# A minibinder for a DUF6985 domain, mutation by mutation

The target was a DUF6985 domain-containing protein from Planctomycetaceae. Its site spanned several strands, neighbouring loops and a helical stretch near the end of the chain.

Target sequence: MEPIHDDVFGELEFDGSWVRQIDITFFGCLENVELCVKGNDENESIFEEQRQTYLQFLECQSEIVSKTEDAIFKYYQKIVDDYRIQFGKSADERMPQVSEKKDLARLLEVCSVIIPMVLRPGEIAIGFLFECSWDPEHGLGVKLRNGKYEVGTQDLLI

Starting binder, 66 residues: MSEERVERILRFLESFARRTGSDLVSRIVALSRRALAEFGASTRLANRFFRKRLALIEEEFGIRLQ

Computed backbone of the complex, before any changes:
Amino acid sequence: MEPIHDDVFGELEFDGSWVRQIDITFFGCLENVELCVKGNDENESIFEEQRQTYLQFLECQSEIVSKTEDAIFKYYQKIVDDYRIQFGKSADERMPQVSEKKDLARLLEVCSVIIPMVLRPGEIAIGFLFECSWDPEHGLGVKLRNGKYEVGTQDLLI
Amino acid sequence: MSEERVERILRFLESFARRTGSDLVSRIVALSRRALAEFGASTRLANRFFRKRLALIEEEFGIRLQ
């Protein structure tokens, strides 16, 4: 399949979704990751809402990253004590107590940025997949939809 | 990894989970099938997801799947 050119996304190839590589920084760690613009097949048009989502992301990237980090930090602080009890002696390795969000850098690795298919006209949504030290099985996902940041496992975005 | 190889590994793990009663293996198979269906079985994203979870099984049971 030959790559296509989209005026907003640039050069995309179809690999189950429209994909390209992008750079993104979370917790001060720059990573090159796959941007996935969800679609059913290469003959379907990318939704205008998907383009608008990416344009908004590019324009407001620092703010979106910062708020995503804040949301992950708040989530972590809500669950850390219960998980540490479960981990017992491995708690300091897998889920240390932390006082600032930058301390999460060694616990998380961003994997992908997902722009989902449009389910409702006008809906703008973007998601971030992470691997995390405390749940290597399910990972971590953050979905930004209509200004709201939802944090959970990667199931949120799959 | 090819779609064919992915499916062979998953079938092996389904049998392995039945024989051992492993909840870990059962959960990883279910998660992997959902991710493969969502992203496409031969895609780079699905393969990265799958390889990461296979490594958990390999470490737990001391076996090689990849």
């Amino acid at each position: 399949m030959e790559p296509i050119h989209d005026d907003v996304f640039g050069e995309l190839e179809f690999d189950g979704s429209w994909v390209r590589q992008i750079d993104i920084t979370f917790f001060g760690c720059l990573e090159n990751v796959e941007l996935c613009v969800k679609g059913n097949d290469e003959n379907e048009s990318i939704f205008e809402e998907q383009r608008q989502t990416y344009l908004q992301f590019l324009e407001c990237q620092s703010e979106i990253v910062s708020k995503t980090e804040d949301a992950i930090f708040k989530y972590y602080q809500k669950i850390v004590d219960d998980y540490r009890i479960q981990f017992g002696k491995s708690a300091d390795e897998r889920m240390p107590q932390v006082s600032e969000k930058k301390d999460l850098a060694r616990l998380l690795e961003v994997c992908s940025v997902i722009i989902p298919m449009v389910l409702r006209p006008g809906e703008i949504a973007i998601g971030f997949l992470f691997e995390c030290s405390w749940d290597p099985e399910h990972g971590l996902g953050v979905k930004l939809r209509n200004g709201k940041y939802e944090v959970g496992t990667q199931d949120l975005l799959i | 990894m090819s779609e064919e190889r992915v499916e062979r590994i998953l079938r092996f793990l389904e049998s392995f989970a039945r024989r051992t009663g492993s909840d870990l293996v059962s959960r990883i198979v279910a998660l992997s099938r959902r991710a493969l269906a969502e992203f496409g079985a031969s895609t780079r994203l699905a393969n990265r997801f799958f390889r990461k979870r296979l490594a958990l099984i390999e470490e737990e049971f001391g076996i090689r799947l990849q």

The binder met the site with its second and third helices and the loop between them. All structures and outcomes here were computed, and none was measured in an assay. Each trial was made from, and compared with, the best design so far, called the reference.

## Trial 1: R53H

With R53H introduced, predicted affinity fell sharply. In helix 3, R53 had formed a salt bridge with target E131 and a hydrogen bond to the target backbone at E137. The variant had no reliable pose, but histidine, shorter and mostly neutral, probably could not fill both roles.

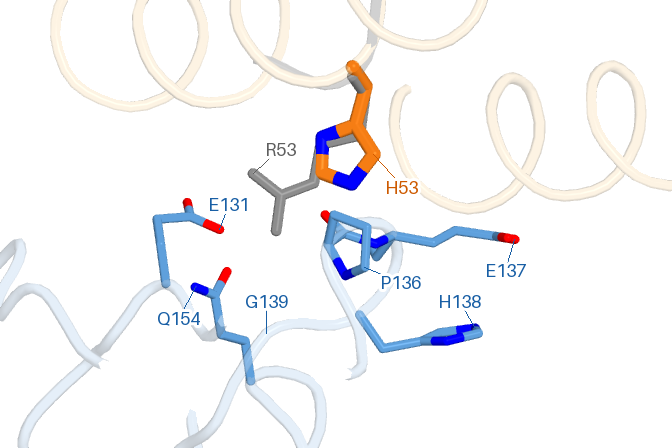
R53H overlaid on the earlier pose near target E131 and E137, with the old side chain gray, the new one orange and target residues blue. Dashes in these pictures mark polar contacts in a single prediction; the description keeps to bonds found in a majority of the models.

## Trial 2: R34P

R34P left the modelled hold on the target far looser. R34, in helix 2, had paired with target D155. Proline removes the charge and tends to disrupt helices, and either effect could explain why no dependable pose emerged.

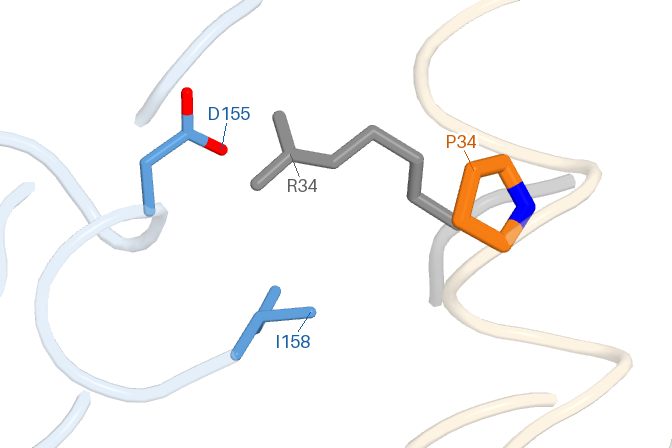
R34P overlaid on the earlier pose, beside target D155 and I158.

## Trial 3: R27K, R44K and L45Y

Predicted affinity after these three mutations was reduced. R27 in helix 2 had formed a salt bridge with target E137, and R44 in helix 3 with target E13 and E34, while L45 had only grazed the target's strands. The variant's placement was uncertain, and the loss could not be assigned to either lysine or to the bulkier tyrosine.

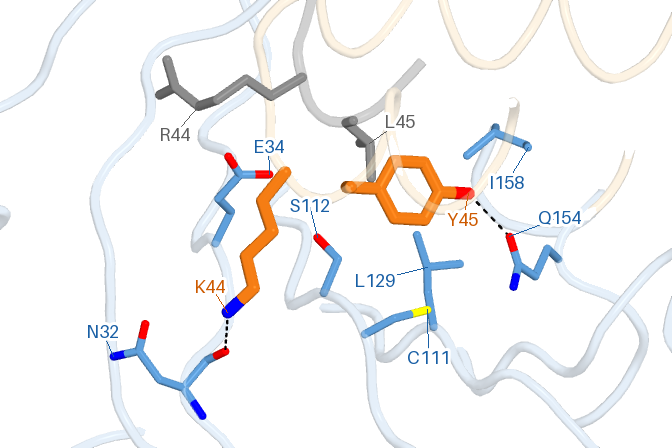
L45Y and R44K near target E34, S112 and L129.

## Trial 4: L31R, E38S and K52R

In this variant, the binder's computed hold was stronger. In helix 2, L31 had rested against target E137 and H138. Arginine kept the H138 contact and added a hydrogen bond to the E137 backbone and a salt bridge with target D155. Binder S38 gave up the glutamate's salt bridge with target K38 but kept the backbone hydrogen bond and the packing on target I158. In helix 3, R52 preserved the lysine's pairing with target E109.

Added positive charge plausibly suited this acidic surface, though no single mutation could be credited. All three were carried forward in the new reference.

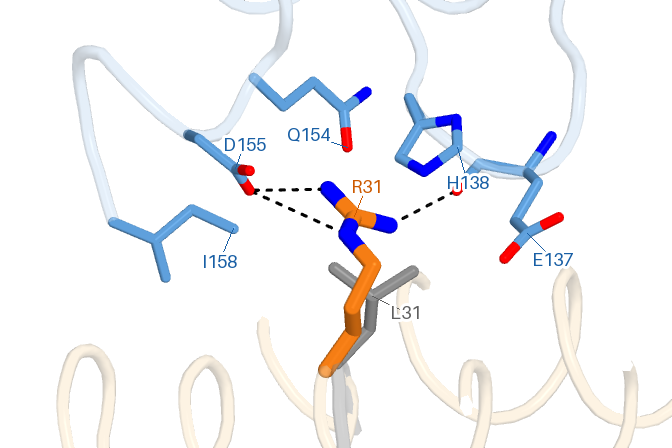
L31R among target E137, H138 and D155.

## Trial 5: R53K

The R53K form was predicted to grip the target much less tightly. R53 had linked target E131, Q154 and the backbone of P136 and E137. Lysine kept the charge yet gave no trustworthy pose, suggesting that arginine's reach and branched hydrogen-bonding group mattered too.

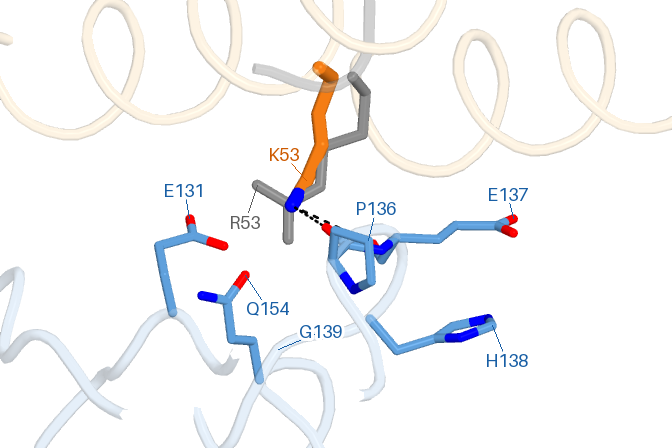
R53K near target E131, P136, E137 and Q154.

## Trial 6: R44Y

The model indicated that R44Y greatly weakened the interface. R44 had formed a salt bridge with target E34 and a backbone hydrogen bond to target D15. The variant could not be placed with confidence, but an uncharged ring seemed a poor partner for these carboxylates.

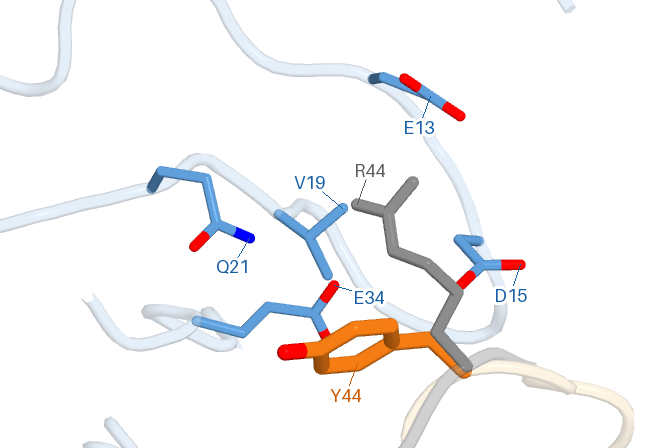
R44Y overlaid on the earlier pose, near target E13, D15 and E34.

## Trial 7: S42G

With S42G introduced, predicted affinity rose. S42, in the connecting loop, had only brushed target D15, and glycine made no lasting contact, so contacts did not explain the gain. Glycine's backbone freedom may have eased the turn into helix 3. The variant became the reference.

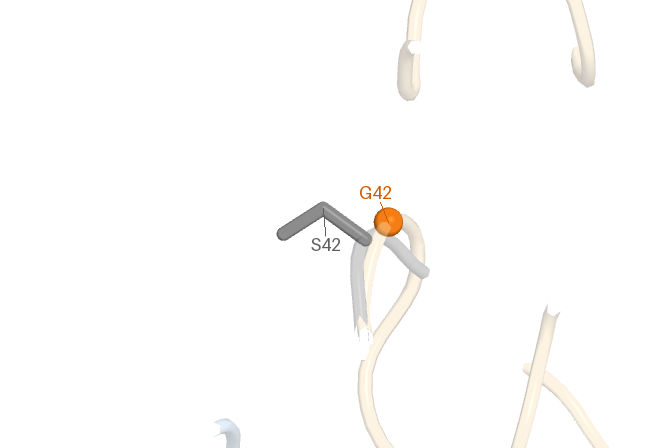
S42G, with no target residue close enough to be drawn.

## Trial 8: L24Q, L45V and F49Y

These mutations left the modelled hold looser. Binder position 24 stayed at the fringe of target E137, V45 packed on target E34 and C36 instead of S112, and Y49 leaned on target I158 as phenylalanine had. Binder R31 and R53 lost hydrogen bonds to the target backbone, although other contacts appeared. Altered packing under helix 3 may have shifted the binder, but no one cause was isolated.

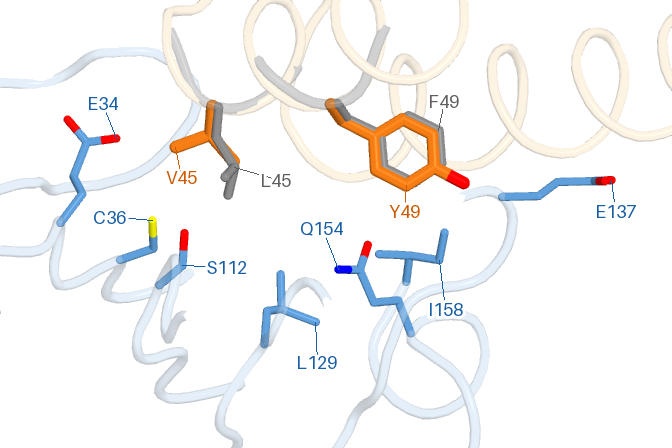
L45V and F49Y near target E34, C36, S112 and I158.

## Trial 9: R53K

Predicted affinity after R53K, now made alongside G42, was greatly reduced. Lysine kept the hydrogen bonds to the backbone of target P136 and E137 but lost target E131 and Q154. Binder R52 took up the salt bridge with E131, while binder R48 lost its own with target E109. The neighbouring arginines apparently could not compensate.

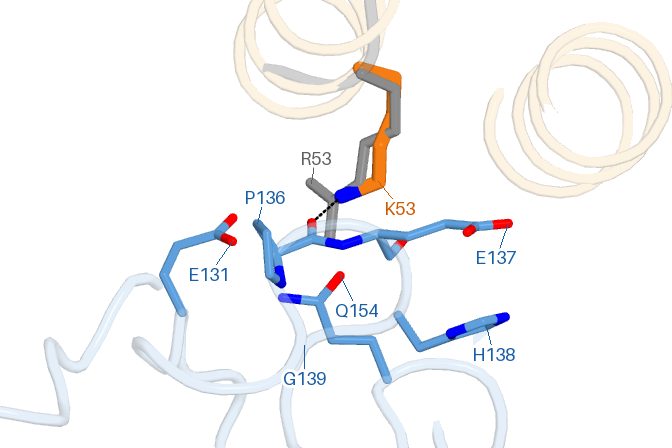
R53K beside target E131, Q154 and the loop bearing P136 and E137.

## Trial 10: R27Q

In the R27Q variant, the computed hold was much weaker. Arginine had formed a salt bridge with target E137, which the shorter, neutral glutamine scarcely reached. Polarity alone seemed insufficient here.

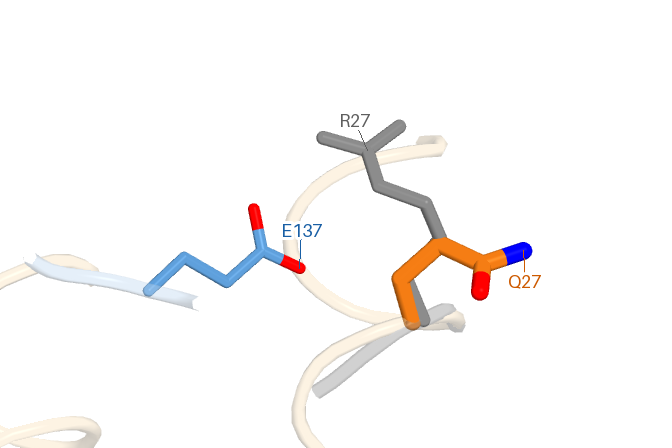
R27Q beside target E137.

## Trial 11: T43S

The T43S form was predicted to grip the target more tightly. Both loop residues packed on target D15, and binder S38 gained a further hydrogen bond to target K38. Removing threonine's methyl group may have let the loop and the end of helix 2 settle more favorably. T43S was kept in the reference.

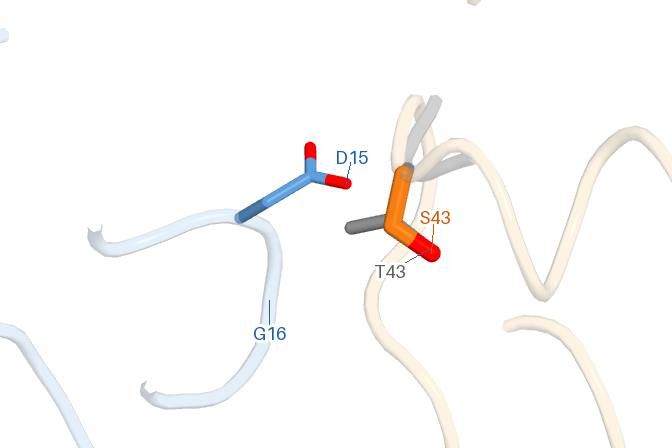
T43S beside target D15 and G16.

## Trial 12: R52E

According to the model, R52E severely weakened the interface. R52 had paired with target E109 and lain against target E131, whereas glutamate kept no stable contact. Binder S43 also left target D15. Repulsion among carboxylates probably outweighed the new packing by binder R34 and F39.

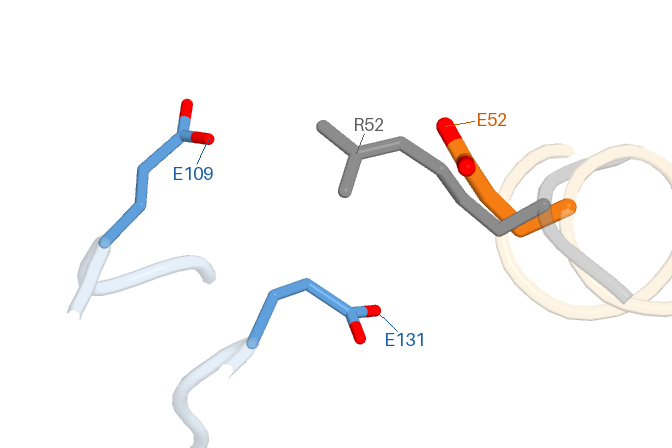
R52E near target E109 and E131.

## Trial 13: L24K

With L24K introduced, predicted affinity held about steady. Leucine and lysine alike only skimmed target E137, so this helix 2 position seemed too peripheral for a charge to help. The reference kept leucine.

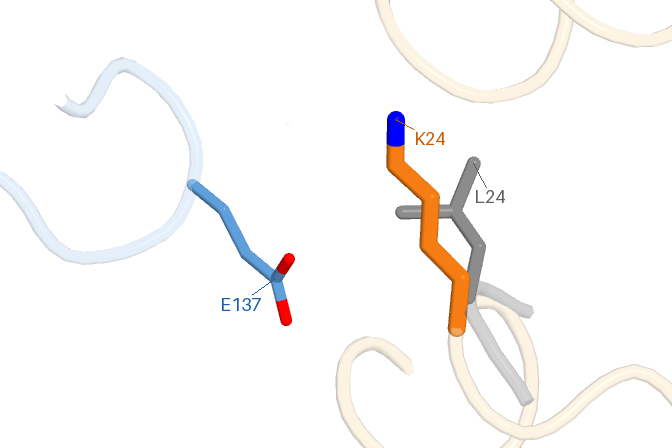
L24K near target E137.

## Trial 14: S38R

S38R left the modelled hold far looser. Arginine gained a hydrogen bond to the backbone of target I158 and kept the backbone bond to target K38, but lost serine's additional bond to that lysine. Despite new packing elsewhere, binder I28, R31 and S43 lost contacts with target E137, H138 and D15, respectively. A long cation beside the target's lysine may have nudged the binder out of position.

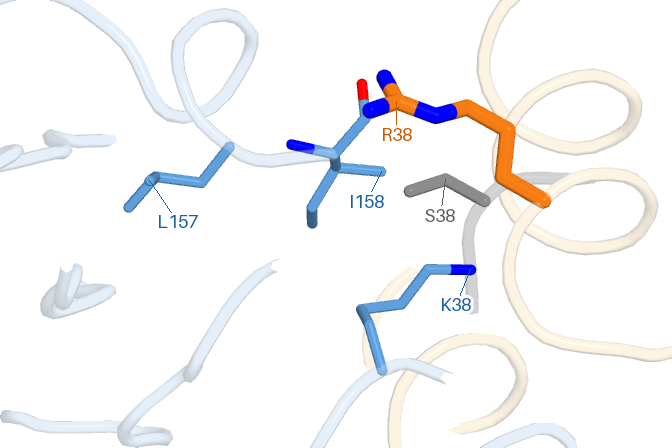
S38R among target K38, L157 and I158.

## Trial 15: R27Q

Predicted affinity after R27Q, this time alongside S43, was reduced. The salt bridge with target E137 again gave way to a glancing contact. The penalty was milder than in trial 10, a difference the contacts did not explain.

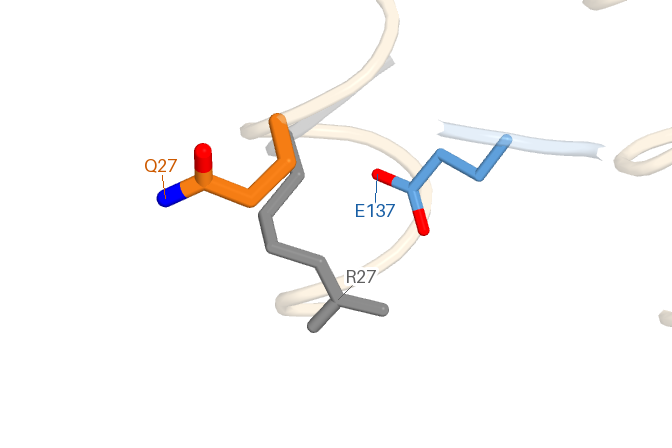
R27Q with target E137.

## Trial 16: A35V

In the A35V variant, the computed hold was essentially unchanged. In helix 2, valine packed on target I158, which alanine had hardly reached. However, binder S38 lost its packing there, and binder I28 and R31 lost contacts with target E137 and H138. Gains and losses apparently cancelled, and alanine stayed.

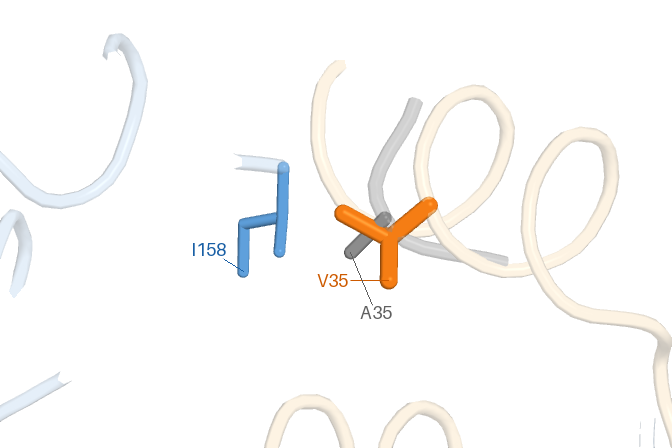
A35V beside target I158.

## Trial 17: A30Q, A35R and F49L

This form was predicted to grip the target much less tightly. Binder position 30 remained out of contact. R35 reached target Q154, D155 and I158, but L49 only brushed the I158 that phenylalanine had packed against. Binder R31 exchanged its bonds to the backbone of target E137 and H138 for side-chain interactions, and binder I28 left E137. Crowding at position 35 or loss of the aromatic ring could have been responsible, and the trial did not separate them.

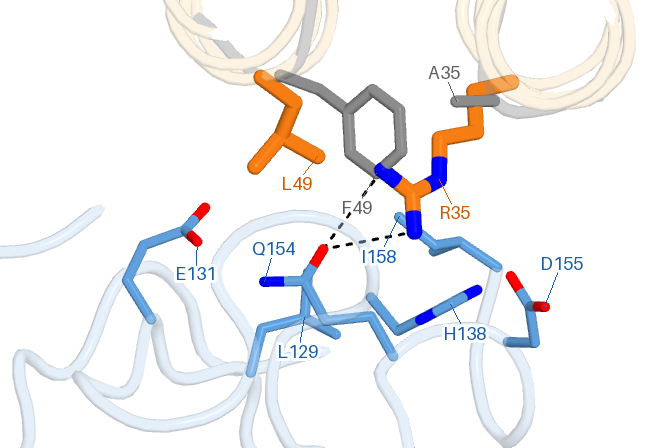
A35R and F49L near target Q154, D155 and I158.

## What the target wants from a binder

The best design was that of trial 11, carrying L31R, E38S, S42G, T43S and K52R. Its modelled interface was confident, and its predicted binding far better than that of the start.

Final binder: MSEERVERILRFLESFARRTGSDLVSRIVARSRRALASFGAGSRLANRFFRRRLALIEEEFGIRLQ

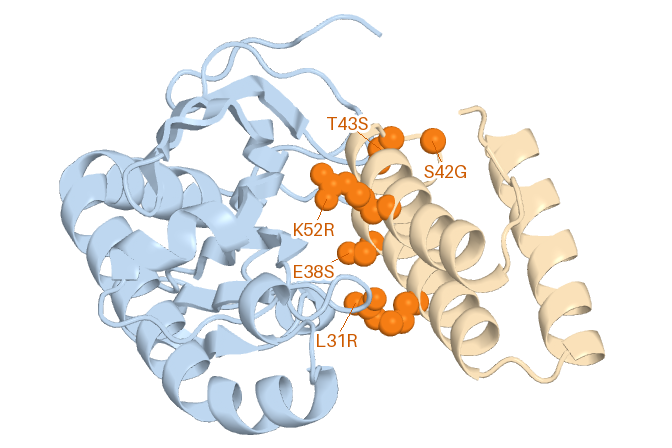
The final complex, with the target pale blue, the binder pale orange and side chains that differ from the start as orange spheres.

The predictions favored arginines facing the target's carboxylates. On helix 2, R27 paired with target E137, and R31 and R34 with target D155. On helix 3, R44 met target E13, D15 and E34, while R48 and R52 met target E109. Binder R53 joined target E131 and Q154 to the backbone of P136 and E137, and even lysine was a poor substitute.

Nonpolar contacts accompanied these charges: binder F39 and F49 on target I158, L45 on target S112, and I28 and L56 on the loop bearing target E137. Around the binder's turn, the predictions favored small residues, with glycine at 42, serine at 43 and, in the best design, serine at 38.

Changes to avoid, on these predictions, were neutral replacements for binder R27, R44 or R53, proline at 34, an acid at 52 and arginine at 38. Positive charge appeared useful where it could reach an acidic partner, and new contacts offered little when established ones were lost in exchange.